# Designing a nanobody against thioredoxin

A tryptophan sits just ahead of the catalytic cysteine pair of thioredoxin, a small redox protein. That ring and the nearby loops form the site for this nanobody.

Target sequence: MGATKQTTDATFEQDVLKNDKPVLVDFWAPWCGPCKAVAPILDEIAQQYDGIEVIKLNTDENPMTSAKYGITGIPTLNVYVNGEVVKTLVGALPKPKLVRELQDYLA

Starting nanobody: QVQLQESGGGLEQAGDSLRLSCAASGLTFDDYGYGWFRQAPGKEREFVAYIFAEGGSTYYTNSVKGRFTISRDNAKNTVYLQMNSLKPEDTAVYYCARAELDGLFIGAEHYGYWGQGTQVTVSS

Modelled complex:
Amino acid sequence: MGATKQTTDATFEQDVLKNDKPVLVDFWAPWCGPCKAVAPILDEIAQQYDGIEVIKLNTDENPMTSAKYGITGIPTLNVYVNGEVVKTLVGALPKPKLVRELQDYLA
Amino acid sequence: QVQLQESGGGLEQAGDSLRLSCAASGLTFDDYGYGWFRQAPGKEREFVAYIFAEGGSTYYTNSVKGRFTISRDNAKNTVYLQMNSLKPEDTAVYYCARAELDGLFIGAEHYGYWGQGTQVTVSS
């Protein structure tokens, strides 16, 4: 399943909250350089680990979900399990740190 | 170990211009993004402008777009806020802050170092 997917304010409940797998949501924007630097790392994680879905939400186009989850900085990564946020990572992080922080959800 | 010091505040008339400076002490200025915040009497500190560490890209709250310009001079370890077309609602204490993470941050909680503030007062 390697590729990351996108979600919107309209589809977030179905794609993320009602997902049977852990979901890593990347809150990002196209003008954010650090957000774009993280994108290929997230693609690699999505290709290497089947136990988690990686989904992106563009905060410029989808302000309601960003507001609901109190996103005051980007990139922000939230891990959702059974509709609840169980982990939050703020800022652009290198892949080894991301994998270390996420490992409970990758298997 | 990092200290930020704002200067350039003052009393201005509506329509005037003013430039604020924020001198940063310490090493690694180039590695961090910086923001300007402001706090009017009786209000919460609010985000004004942000400048990224690399590329010089900027981001502004809507009420100041087209009037304010954030910039940085990495050789002088200084961040600037050029404020044009000042309005009475721009009256506030202005704070410079350093973001501790790599990204864009509009929430004050993402900033680890703050200046003491400089007062800007705009009369009608």

All structures and binding outcomes here are computed, not measured. Numbering runs sequentially along each chain, not by an antibody scheme. Each round modifies the baseline, the best design so far.

## Round 1

Q: The binder's L101, in CDR3, rests against the target's V90. What does L101->P do?

A: Predicted binding is sharply reduced, and no reliable pose emerges. Proline restricts the backbone and may distort the loop.

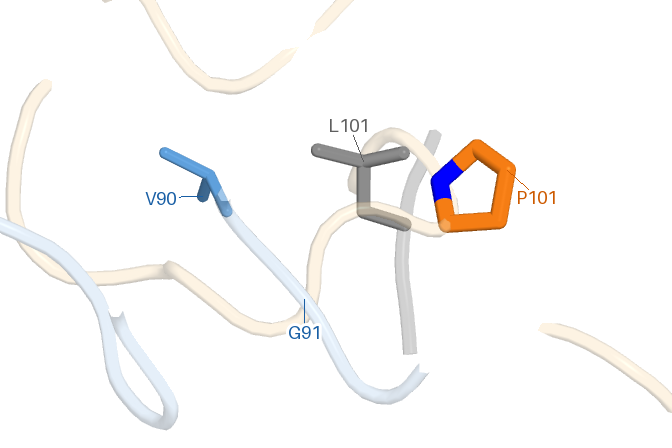
L101->P overlaid on the earlier pose near V90 and G91, with the old side chain gray, the new orange and target residues blue. The close-ups each come from a single predicted structure, whose polar contacts are dashed; the description keeps to bonds found in a majority of the models.

## Round 2

Q: What if L101->R puts a long, charged side chain at that same V90 contact?

A: This is predicted to be very damaging in the starting design. With no dependable pose, contacts cannot explain why.

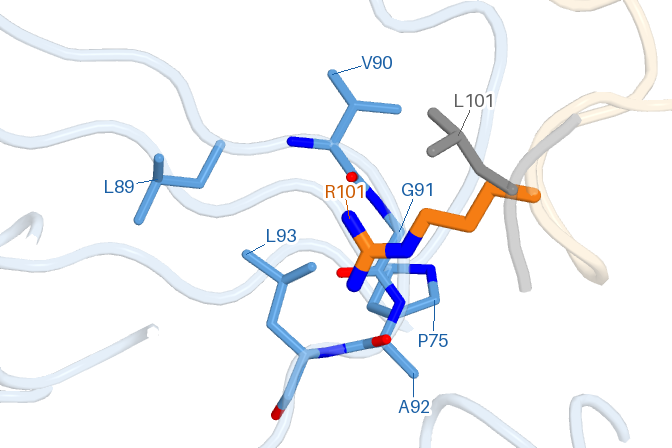
L101->R overlaid on the earlier pose near the target's V90, G91 and A92.

## Round 3

Q: In CDR2, F52 lies against the target's W31 and P34. How does F52->R fare?

A: It is expected to hurt badly, leaving the binder's placement uncertain. A flexible cation probably substitutes poorly for a flat ring against these nonpolar residues.

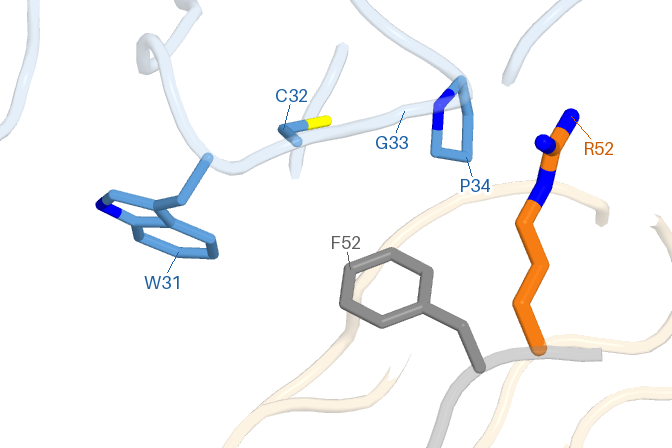
F52->R beside the target's W31, C32, G33 and P34.

## Round 4

Q: Besides L101 on V90, the binder's D102 touches the target's P34 and A92, and L104 touches W31 and I74. They form backbone hydrogen bonds with A92 and I74, respectively. What follows from L101->Y/D102->Y/L104->Y?

A: The trio is predicted to destabilize the complex severely, with no convincing pose. Three tyrosines may crowd the loop, but none can be blamed individually.

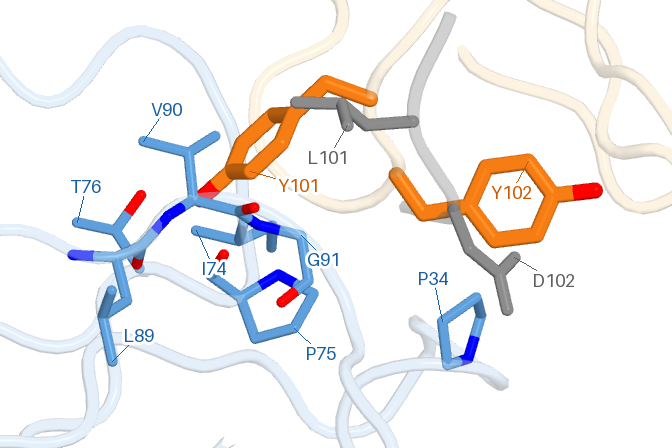
D102->Y/L101->Y overlaid on the earlier pose near the target's P34, I74 and V90.

## Round 5

Q: The binder's Y34, in CDR1, has no consistent target contact, while D102 and L104 adjoin A92 and I74. What about Y34->F/D102->M/L104->F?

A: Predicted binding is improved, and this becomes the baseline. Both backbone bonds persist. F104 contacts W31 and I74, M102 loses aspartate's packing, and F34 still makes no steady contact. The binder's F52 gains the target's C32, and L101 gains G91. A larger ring or the lost charge might help, but the replacements are not tested separately.

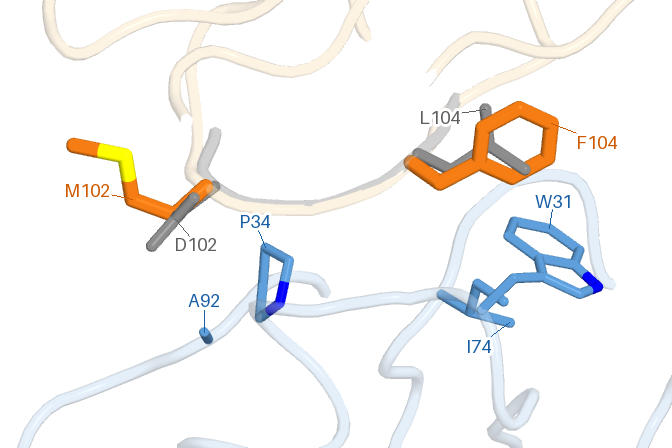
L104->F/D102->M with the target's W31, P34, I74 and A92.

## Round 6

Q: The binder's G107 hydrogen-bonds to the target's T72, backbone to backbone. What is the effect of G107->Y?

A: It is predicted to be highly damaging, and the docking becomes unclear. The loop may need glycine's small size or backbone freedom here.

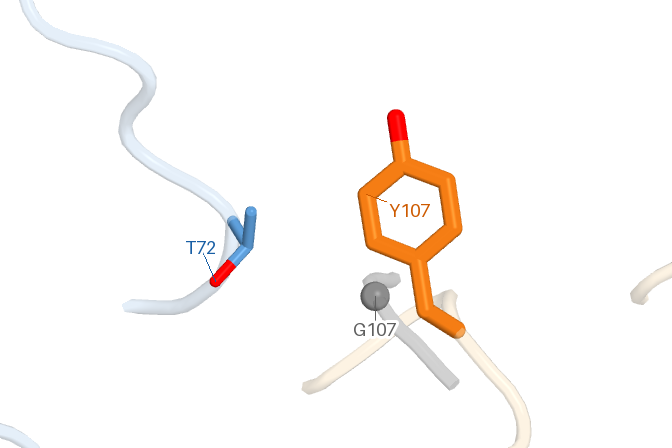
G107->Y near the target's T72.

## Round 7

Q: CDR2's Y59 leans on the target's W31. How does Y59->H compare?

A: It is predicted to be tolerated, without a gain, so the baseline keeps tyrosine. H59 still meets W31, suggesting that either ring serves, although the binder's L101 loses its G91 contact.

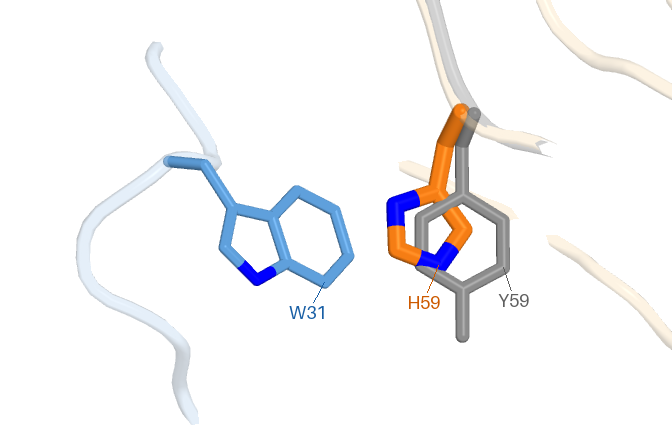
Y59->H beside the target's W31.

## Round 8

Q: The binder's L101 touches the target's G91, while M102 and G107 bond to the backbones of A92 and T72. What does L101->Y/M102->Y/G107->K bring?

A: Predicted binding is greatly reduced, with no trustworthy pose. Losing glycine could suffice, as in round 6, but the tyrosine pair also appears in round 4.

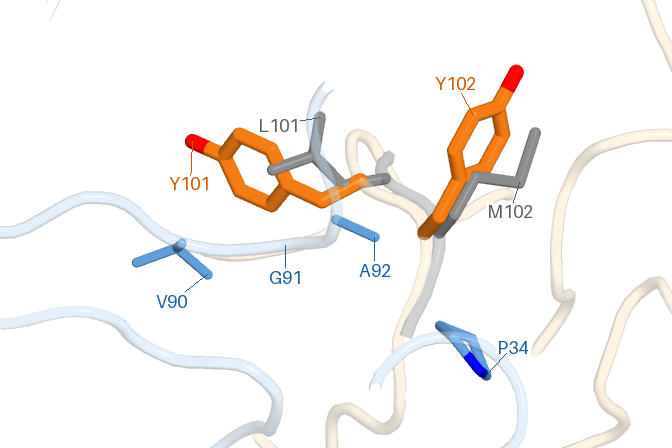
M102->Y/L101->Y near the target's P34, V90, G91 and A92.

## Round 9

Q: The binder's H110 hydrogen-bonds to the target's T72 and contacts both T72 and V90. With Y59 on W31 and G107 on T72, how does Y59->T/G107->R/H110->S fare?

A: The combination is expected to hurt considerably, and no clear pose remains. Two contacting rings and the glycine disappear together, so the cause is unresolved.

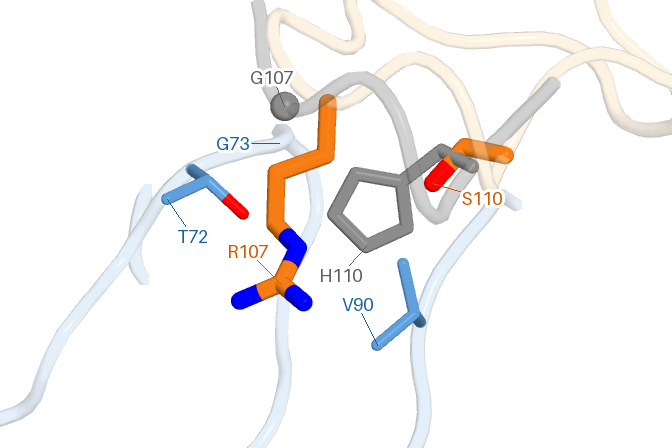
H110->S/G107->R near the target's T72, G73 and V90.

## Round 10

Q: CDR3's F105 sits against the target's G73, V90 and G91. What does adding a hydroxyl through F105->Y do?

A: It is predicted to destabilize the complex strongly, leaving no reliable pose. This snug spot may offer the hydroxyl neither room nor a partner.

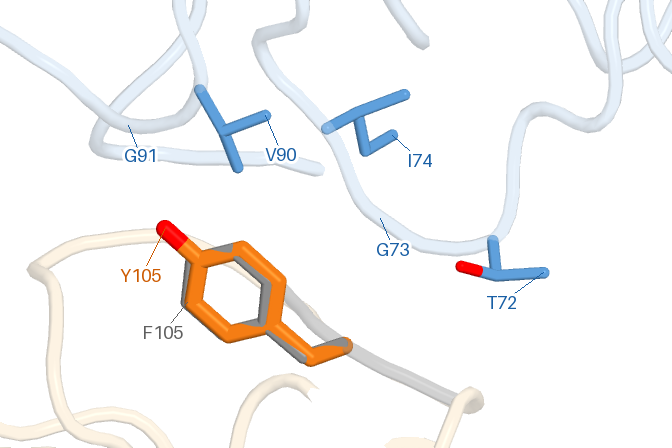
F105->Y with the target's G73, V90 and G91.

## Round 11

Q: In the current baseline, L101 touches the target's G91. What does L101->R do here?

A: It is predicted to be advantageous and is carried forward. R101 contacts V90 and G91 and hydrogen-bonds to V90's backbone, a plausible source of the gain. The opposite result in round 2 suggests dependence on round 5's replacements, though which one matters is unknown.

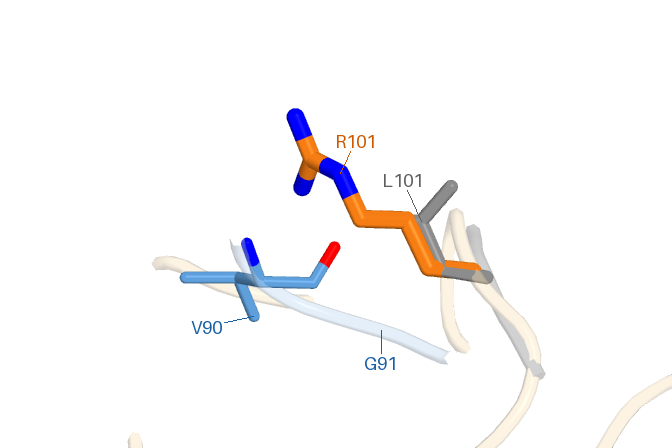
L101->R beside the target's V90 and G91.

## Round 12

Q: The binder's F52 covers the target's W31, C32 and P34. G103 grazes P34, I74 and P75, while I106 contacts T72 and bonds to its backbone. What comes of F52->M/G103->L/I106->H?

A: Predicted binding is heavily reduced, and the placement is uncertain. Losing the ring or crowding position 103 could be responsible, but neither change is isolated.

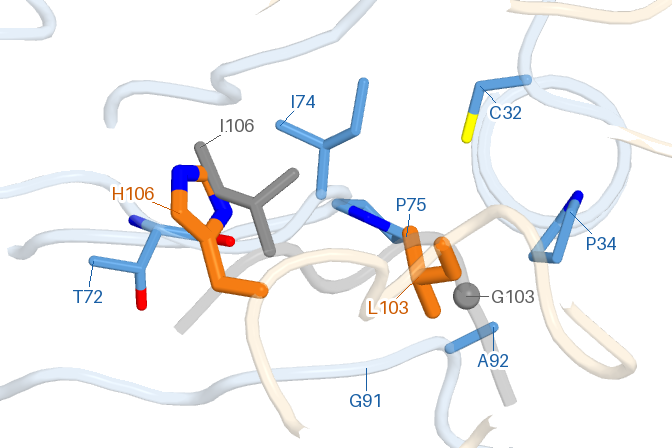
G103->L/I106->H near the target's P34, T72, I74 and P75.

## Round 13

Q: How does I106->S alone change things, given isoleucine's packing and backbone bond with the target's T72?

A: It is predicted to stabilize the complex and joins the baseline. S106 gives up the packing, keeps the backbone bond and adds another hydrogen bond to T72's backbone. A small hydroxyl side chain seems to suit this polar edge.

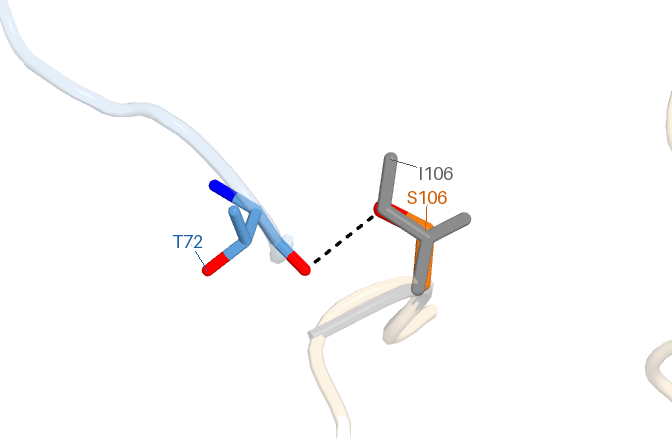
I106->S beside the target's T72.

## Round 14

Q: The binder's M102 meets the target's A92 through a backbone bond. What happens with M102->K?

A: Predicted binding is essentially unchanged, and methionine stays. K102 keeps the bond, which probably matters more than the difference between these flexible side chains.

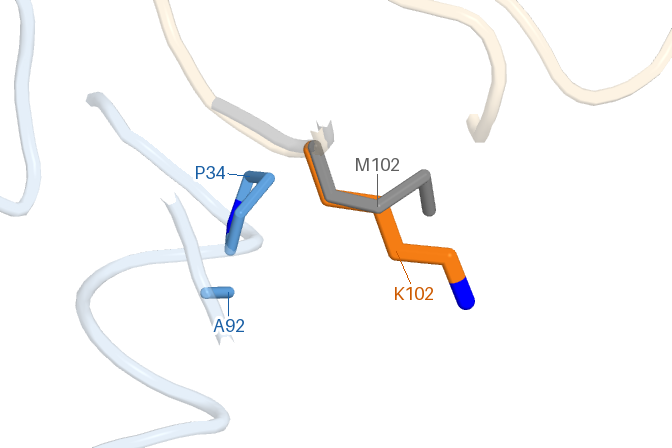
M102->K near the target's P34 and A92.

## Round 15

Q: F52->W enlarges the binder's ring against the target's W31, C32 and P34. What is the result?

A: It is predicted to be severely damaging, with no settled pose. Together with round 3, this suggests that shape matters here and aromatic character alone is insufficient.

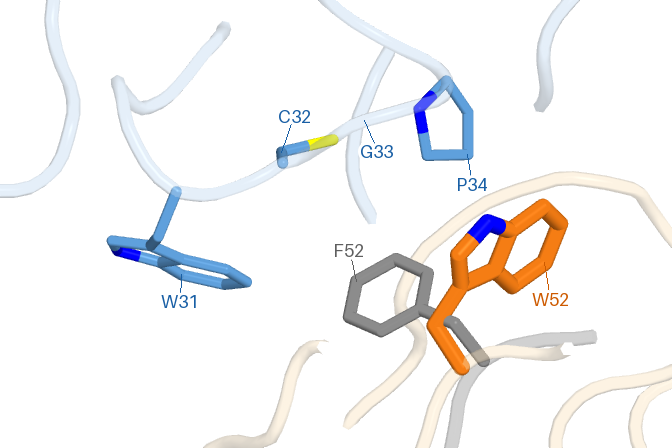
F52->W beside the target's W31, C32, G33 and P34.

## Round 16

Q: F105->S shrinks the binder's side chain facing the target's G73, V90 and G91. How does it fare?

A: It is expected to hurt greatly, and no credible pose emerges. Serine probably leaves the patch uncovered. Given tyrosine's result, phenylalanine seems to supply both the size and the nonpolar surface needed.

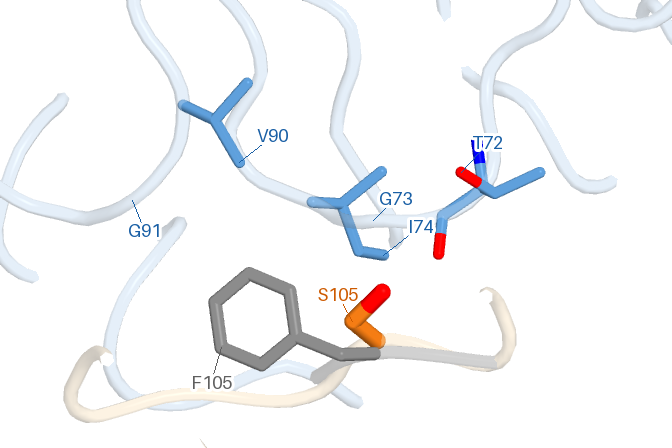
F105->S overlaid on the earlier pose near the target's G73, V90 and G91.

## The resulting design

The best design comes from round 13 and carries Y34->F/L101->R/D102->M/L104->F/I106->S. Its predicted binding is greatly improved over the start, with a confidently modelled interface.

Final nanobody: QVQLQESGGGLEQAGDSLRLSCAASGLTFDDYGFGWFRQAPGKEREFVAYIFAEGGSTYYTNSVKGRFTISRDNAKNTVYLQMNSLKPEDTAVYYCARAERMGFFSGAEHYGYWGQGTQVTVSS

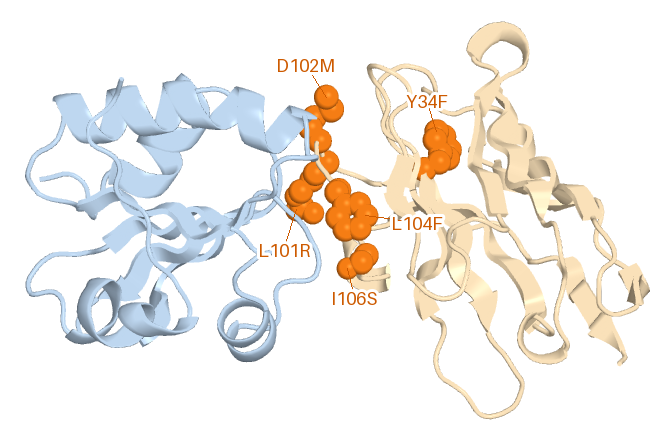
The final complex, with the target pale blue, the binder pale orange and the side chains that differ from the start as orange spheres.

## What this target wants

The predictions favor rings over the target's nonpolar patches: F52 on W31, C32 and P34, F105 on G73, V90 and G91, and tyrosine or histidine at binder position 59 on W31. F104 also covers W31 and I74, though its individual benefit is untested.

They also favor pairing with the target's backbone. Binder positions 102, 104, 106 and 107 bond to A92, I74 and T72, with methionine or lysine at 102, serine at 106 and glycine at 107. The binder's E109 and H110 add hydrogen bonds to T72. R101 bonds to V90's backbone, but is favored only with round 5's replacements present.

The predictions argue against proline at binder position 101, arginine or tryptophan at 52, tyrosine or serine at 105, and bulk at 107. Combinations placing tyrosines at both 101 and 102 also fare poorly in the models.